Nanobody substitutions against a bacterial plasmid stabilization protein

Target, a bacterial plasmid stabilization protein: MAYQIEITPTALEALKAPTDRRTRNMIIRRIDALDKEPEKQGKPLRGWLAGFMSIRAAGQRYRVVFRIETDKKLVSVYMVGIRKEGSRRDVYALAARLVQRGLL

Starting nanobody, numbered sequentially like the target: QVQLQESGGGLVQAGGSLRLSCAASGSIESIIAMGWYRQAPGKEREFVAGIIGPNIKLYADSVKGRFTISRDNAKNTVYLQMNSLKPEDTAVYYCAVVGENDDVVLNLRFGEAEYWGQGTQVTVSS

A model of the two together, with the target as the first chain:
């Protein structure tokens, strides 16, 4: 029933960006909760990020971008970052650029 | 303060499997992450696999798909199931832990962990 959770090097590096330990711990705890019914917790993404899902973390500021492999009972976390609509530093903009380059 | 005891190493043929265990004892309430590192003769110690909290796992590229890390939350014990072993996996394997007061991300990935075990030898013959 429970999913395994893996985090990529890119997503792990992104956890450095929060400057305080409390925010990092909140994000980690939110990711931990993806082990149960991950498909019901987030929203599917579109466009370049089709096939990925996202959830909110640390209140409304952060997003976790992940993929579910139901056949393997696996959640893979690919990106963590701030939602900043319209910004090049926006988490979805960053993730999309990495997908376009074949780096996700 | 924290004592780590590795076990499960040994000699195995290429293609075989081993299961390593690392039991933590002592002042364990502050442990957030546990991981495995290895050091082959004449090489630098390298990260193998880690687990953050109860369920978040990460692997070095060289072992992904072959090794599986898991944690028994009740016993503060972490396991490393090593399948499809290759001679290149021959090394002393070290367990390490990172406490809640440290930067878990940096310390776990870069081998700056707070406490280390004494290591267990894994030898894979061709």
């Amino acid at each position: 029933m429970a999913y395994q959770i893996e985090i990529t090097p890119t997503a792990l590096e992104a956890l450095k960006a929060p400057t305080d330990r409390r925010t990092r711990n909140m994000i980690i705890r939110r990711i931990d909760a993806l082990d149960k019914e991950p498909e019901k917790q987030g929203k599917p993404l579109r466009g370049w990020l089709a096939g990925f899902m996202s959830i909110r973390a640390a209140g409304q500021r952060y997003r976790v971008v992940f993929r579910i492999e139901t056949d393997k009972k696996l959640v893979s976390v690919y990106m963590v970052g701030i939602r900043k609509e319209g910004s090049r530093r926006d988490v979805y903009a960053l993730a999309a650029r990495l997908v376009q380059r074949g780096l996700l | 303060q924290v004592q780590l005891q590795e076990s499960g190493g040994g000699l195995v043929q290429a293609g075989g499997s081993l299961r390593l265990s690392c039991a933590a004892s002592g002042s364990i309430e502050s442990i957030i992450a546990m991981g495995w590192y290895r050091q082959a003769p004449g090489k630098e110690r390298e990260f193998v696999a880690g687990i953050i909290g109860p369920n978040i796992k990460l692997y070095a590229d060289s072992v992904k798909g072959r090794f599986t890390i898991s944690r028994d939350n009740a016993k503060n014990t972490v396991y490393l199931q090593m399948n499809s072993l290759k001679p290149e996996d021959t090394a002393v394997y070290y367990c390490a832990v990172v406490g809640e007061n440290d930067d878990v991300v940096l310390n776990l990935r870069f081998g700056e962990a707070e406490y280390w075990g004494q290591g267990t030898q894994v030898t894979v013959s061709s």

Nothing here was measured: all structures and effects on binding are model predictions.

Q: The first trial makes I56G/N101Y, in CDR2 and CDR3 of the starting parent. What happens?

A: Predicted affinity decreases sharply, and no reliable complex emerges. In the parent, Ile56 rests against target Ile7, Ile28, Ile31 and Asp32, and the Asn101 backbone hydrogen-bonds to target Arg21. Glycine cannot fill that largely hydrophobic patch, a plausible cause, though Tyr101 may contribute.

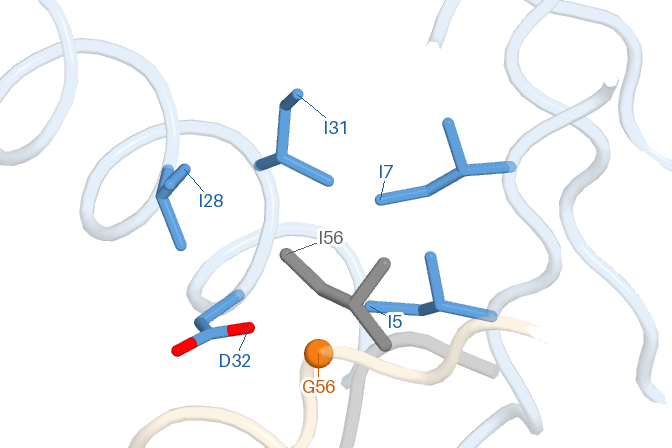
I56G beside target Ile7, Ile28, Ile31 and Asp32, with the old side chain gray, the new orange and target residues blue. Each close-up shows one of several predicted models, with close polar atoms joined by dashes; the text counts only contacts that most of the models share.

Q: How does Y59H in CDR2 fare?

A: Predicted binding is essentially unchanged, so the parent stays. Histidine hydrogen-bonds to target Glu6, where tyrosine only packed. However, framework Lys64 loses its salt bridge to Glu6 and binder Asn101 its bond to target Arg21, perhaps cancelling the benefit.

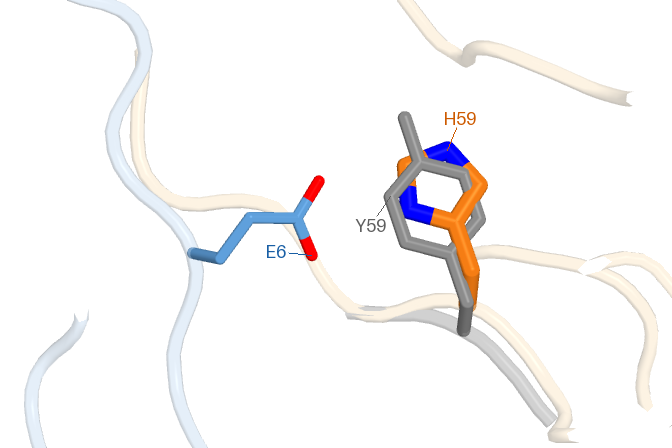
Y59H beside target Glu6.

Q: What follows from G53Q/E100D, in CDR2 and CDR3?

A: The pair is strongly disfavored by the calculation and has no dependable pose. Gly53 had no stable target contact and Glu100 only grazed target Arg21, so lost contacts explain little, and neither substitution can be singled out.

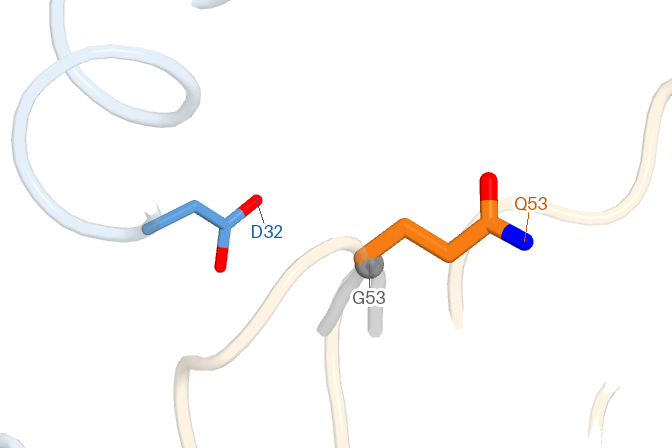
G53Q near target Asp32, with the variant superimposed on the parent's pose.

Q: What does V104L in CDR3 do?

A: Predicted affinity increases, and this variant becomes the parent. Neither valine nor leucine steadily touches the target, so the effect is probably indirect, through loop shape. Binder Leu106 gains packing with target Leu15 and Arg24, and Asn107 hydrogen-bonds to target Lys16, while Val105 leaves target Leu12 and Leu15.

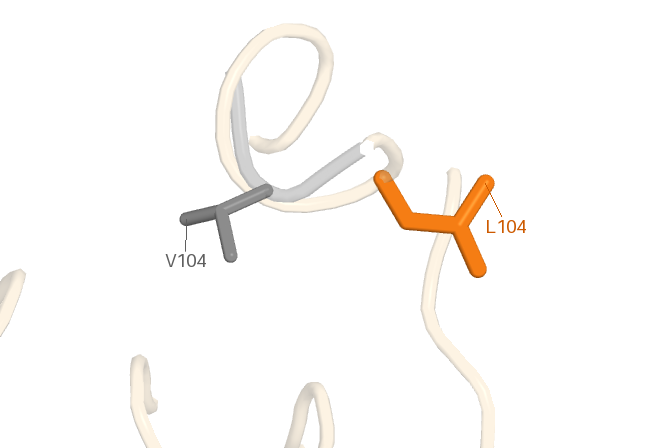
V104L, with no target residue near enough to draw.

Q: How does I56W/K57Y in CDR2 compare with the parent?

A: It brings a large predicted loss, with no credible pose. Ile56 occupied the target's isoleucine patch, while Lys57 hydrogen-bonded to target Gln4 and paired its backbone with the strand at Ile5 and Ile7. Bulky rings may crowd the patch or disturb that pairing.

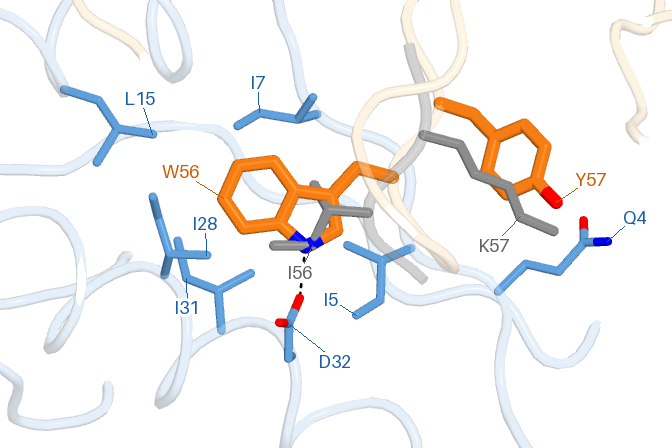
I56W/K57Y near target Gln4, Ile5, Ile7, Ile28 and Ile31.

Q: What is the effect of N101Q in CDR3?

A: Predicted affinity holds level, and the parent is kept. Asn101 has no stable contact in this parent, and the longer amide merely brushes target Arg21. Binder Val105 picks up packing with target Arg24, to no evident advantage.

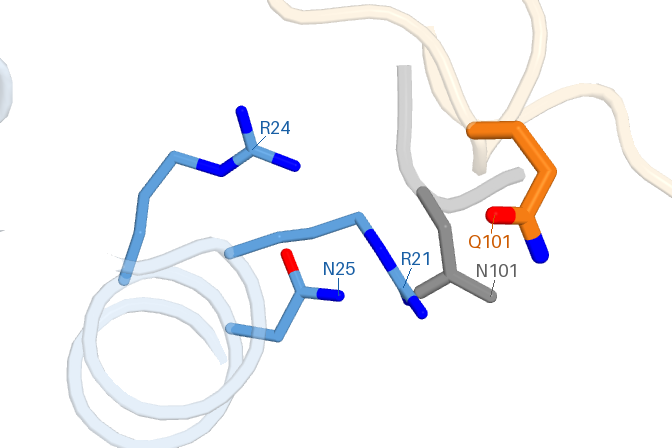
N101Q near target Arg21, Arg24 and Asn25.

Q: The next trial combines L58P in CDR2 with D103N in CDR3. What results?

A: It is predicted to impair binding severely, leaving no trustworthy pose. Leu58 only skimmed target Ile7 and Leu12, but proline could distort the adjoining backbone pairing. Asparagine also removes the charge behind Asp103's salt bridge to target Arg24. Either could be responsible.

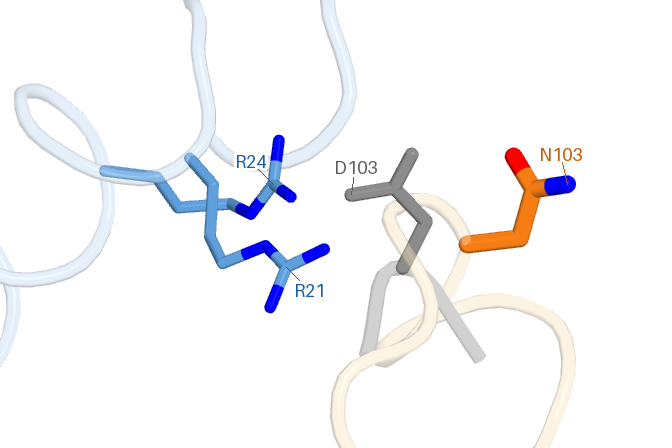
D103N near target Arg21 and Arg24.

Q: What happens with R109L in CDR3?

A: Predicted affinity decreases, so the parent stands. Arg109 packed against target Pro9 and Leu12 and formed a salt bridge with Glu13. Leucine keeps only the Leu12 contact, suggesting that arginine's reach and charge matter. CDR2 also shifts, with Asn55 gaining bonds to the target strand and Ile56 losing target Ile28.

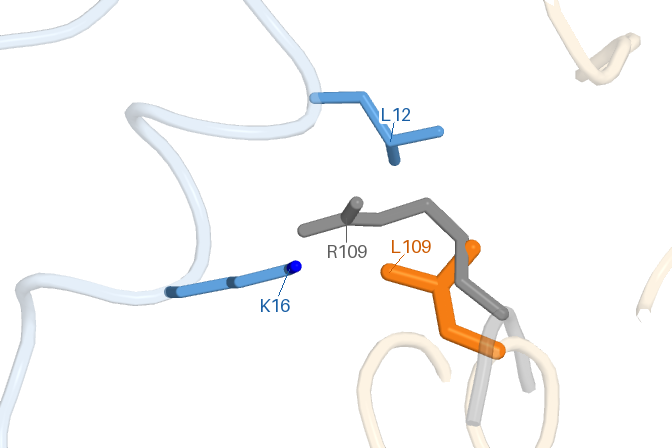
R109L near target Leu12 and Lys16, with the parent superimposed on the new pose.

Q: And R109S/F110W, both in CDR3?

A: This is a predicted loss, and the pair is dropped. Serine scarcely reaches target Leu12 and gives up the Glu13 salt bridge. Tryptophan packs against target Glu13 and Lys16, which phenylalanine only grazed, but binder Leu106 loses target Arg24. As with R109L, removing the arginine is a likely cause.

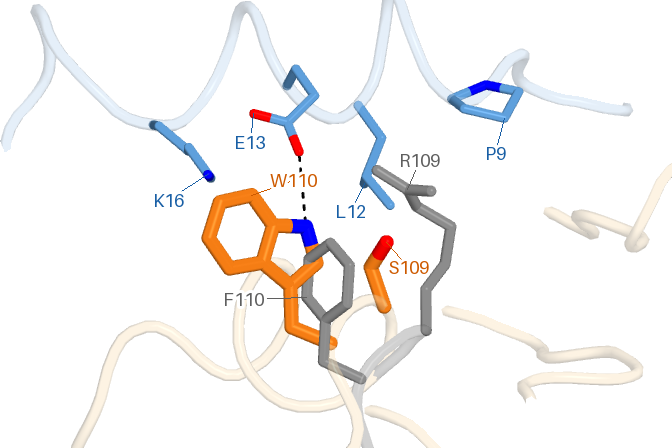
R109S/F110W near target Pro9, Leu12, Glu13 and Lys16.

Q: How does P54R in CDR2 fare?

A: It is favored by the calculation and carried forward. Proline simply packed against target Asp32. Arginine keeps that contact, adds hydrogen bonds to Asp32 and forms a salt bridge with Asp35, so its positive charge appears to suit this acidic stretch of helix. The backbones of binder Glu100 and Asp102 also gain bonds to target Arg24.

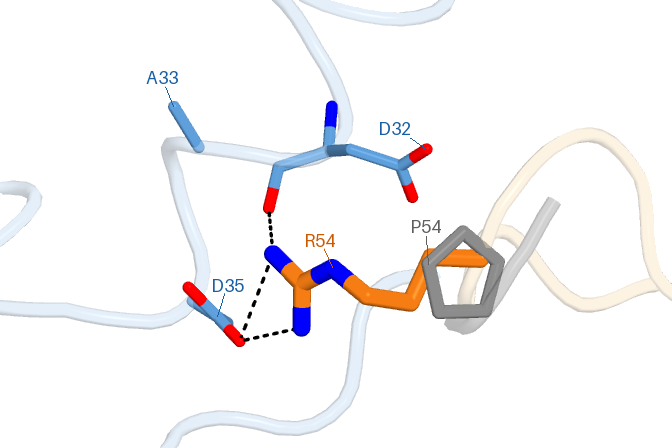
P54R beside target Asp32, Ala33 and Asp35.

Q: What comes of I56Y/D102W, in CDR2 and CDR3?

A: Predicted affinity decreases steeply, and no convincing complex forms. Ile56 sat among the target's isoleucines, and the Asp102 backbone bonded to target Arg24. An aromatic ring may be too large at position 56, although the second substitution again clouds the cause.

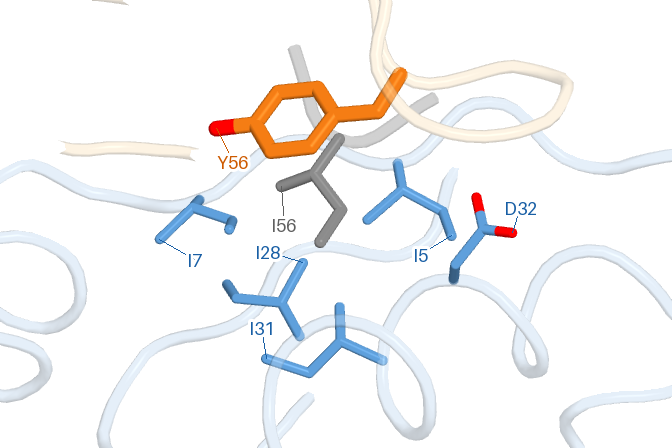
I56Y among target Ile5, Ile7, Ile28, Ile31 and Asp32.

Q: What about I52R/E100W, in CDR2 and CDR3?

A: The calculation strongly disfavors it and finds no reliable pose. Ile52 packed against target Ile28, and the Glu100 backbone bonded to target Arg24. Arginine would put a positive charge against a hydrophobic residue on an arginine-rich helix, but tryptophan's bulk could also be at fault.

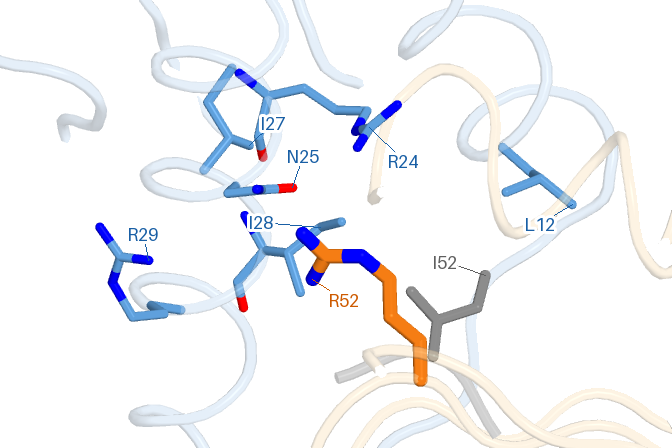
I52R near target Arg24, Ile28 and Arg29, with the variant superimposed on the parent's pose.

Q: A trial pairs I56L in CDR2 with L106F in CDR3. What changes?

A: Predicted binding stays about the same, and the parent remains. Leu56 retains target Ile5, Ile7 and Ile31 but loses Ile28 and Asp32. Phe106 adds target Leu12 to the Leu15, Lys16 and Arg24 that leucine covered. Both may be tolerated, or their effects may offset.

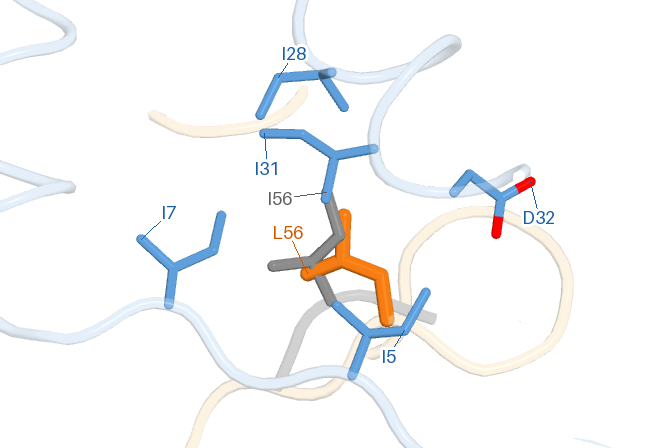
I56L among target Ile5, Ile7, Ile28, Ile31 and Asp32.

Q: What does G53P in CDR2 do?

A: It is predicted to impair binding and is not kept. Glycine lightly touched target Ile28 and Asp32, and proline brushes only Asp32. Its rigid ring may reshape the loop: binder Arg54 and Asn55 gain polar contacts, but binder Ile32 loses target Ile28 and Glu100 loses target Arg24.

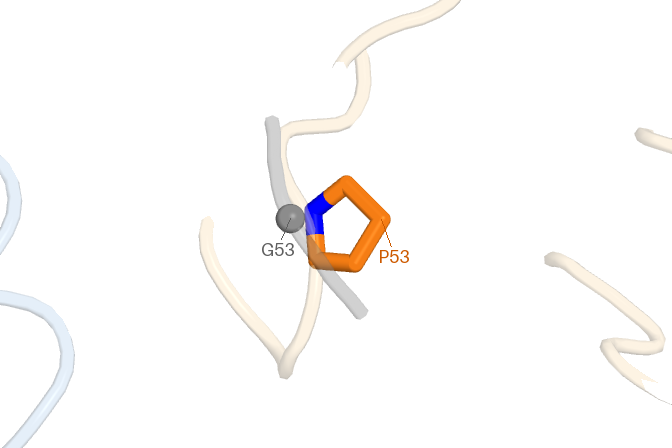
G53P, with the parent superimposed on the new pose and no target residue near enough to draw.

Q: How does L106W in CDR3 compare?

A: The calculation is indifferent, so leucine stays. Tryptophan covers the same target residues, Leu15, Lys16 and Arg24, while binder Asn55 loses its bond to target Asp35 and Arg109 leaves target Leu12. This site seems to accept bulk without rewarding it.

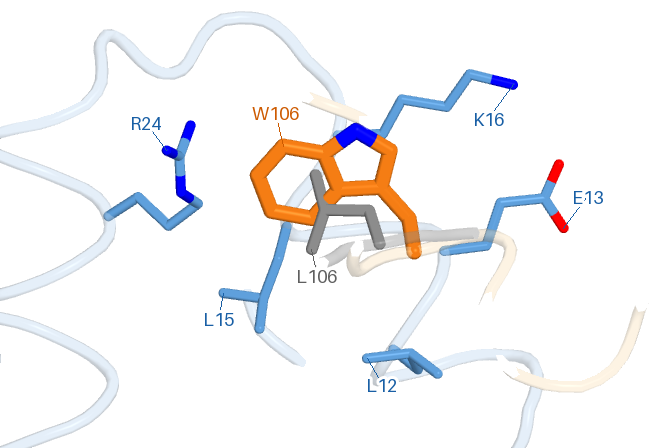
L106W near target Leu15, Lys16 and Arg24.

Q: What follows from L58I in CDR2?

A: There is no appreciable predicted change, and the parent is retained. Isoleucine packs against target Ile7, Pro9 and Leu12, whereas leucine only skimmed Ile7 and Leu12. Closer hydrophobic contact does not guarantee a gain.

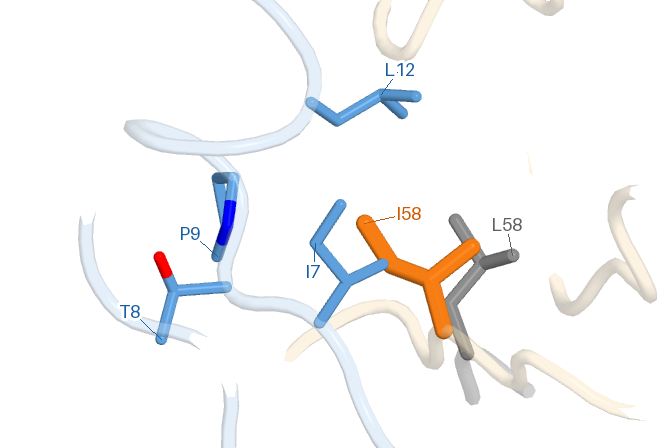
L58I near target Ile7, Pro9 and Leu12.

Q: What happens with G53L/I56V in CDR2?

A: The pair is predicted to improve binding and is adopted. Leu53 packs against target Ile28, Arg29 and Asp32, a surface glycine hardly reached. The smaller Val56 gives up target Ile28 but keeps Ile5, Ile7, Ile31 and Asp32, and binder Arg54 gains a salt bridge to Asp32. Valine may make room for leucine, but neither was tried alone.

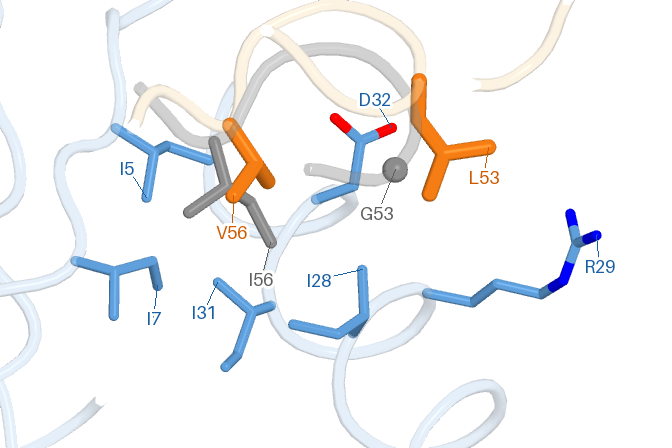
G53L/I56V near target Ile5, Ile7, Ile28, Arg29, Ile31 and Asp32.

The best design carries G53L/P54R/I56V/V104L, with a confidently modelled interface and a large predicted gain over the start: QVQLQESGGGLVQAGGSLRLSCAASGSIESIIAMGWYRQAPGKEREFVAGIILRNVKLYADSVKGRFTISRDNAKNTVYLQMNSLKPEDTAVYYCAVVGENDDLVLNLRFGEAEYWGQGTQVTVSS

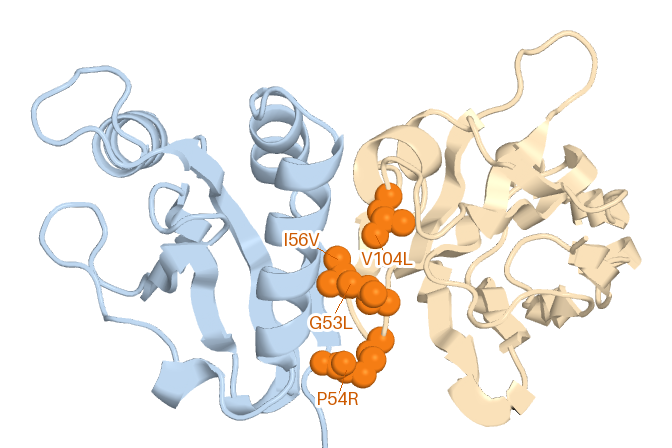
The final complex, with the target pale blue, the binder pale orange and side chains that differ from the start as orange spheres.

The predictions favor a binder whose CDR2 fits between the target's strand and helix. Binder Asn55 and Lys57 pair their backbones with the strand at target Ile5 and Ile7, while Tyr59 and Lys64 meet target Glu6. The hydrophobic patch suits a modest aliphatic side chain at binder position 56, with Ile52 and Leu53 covering target Ile28. Arginine at 54 complements target Asp32 and Asp35.

In CDR3, the calculations favor leucine at 104, which packs on target Asn25 in the final model, and arginine at 109 beside target Leu12. Asp103 supplies a negative charge for target Arg24, and extra bulk at 106 brings no predicted benefit.

The clearest things to avoid are proline at 53 and replacing Arg109. Glycine or aromatics at 56, arginine at 52, glutamine at 53, proline at 58 and a neutral residue at 103 are also suspect, as are the substitutions that accompanied them, since those large predicted losses all came from pairs.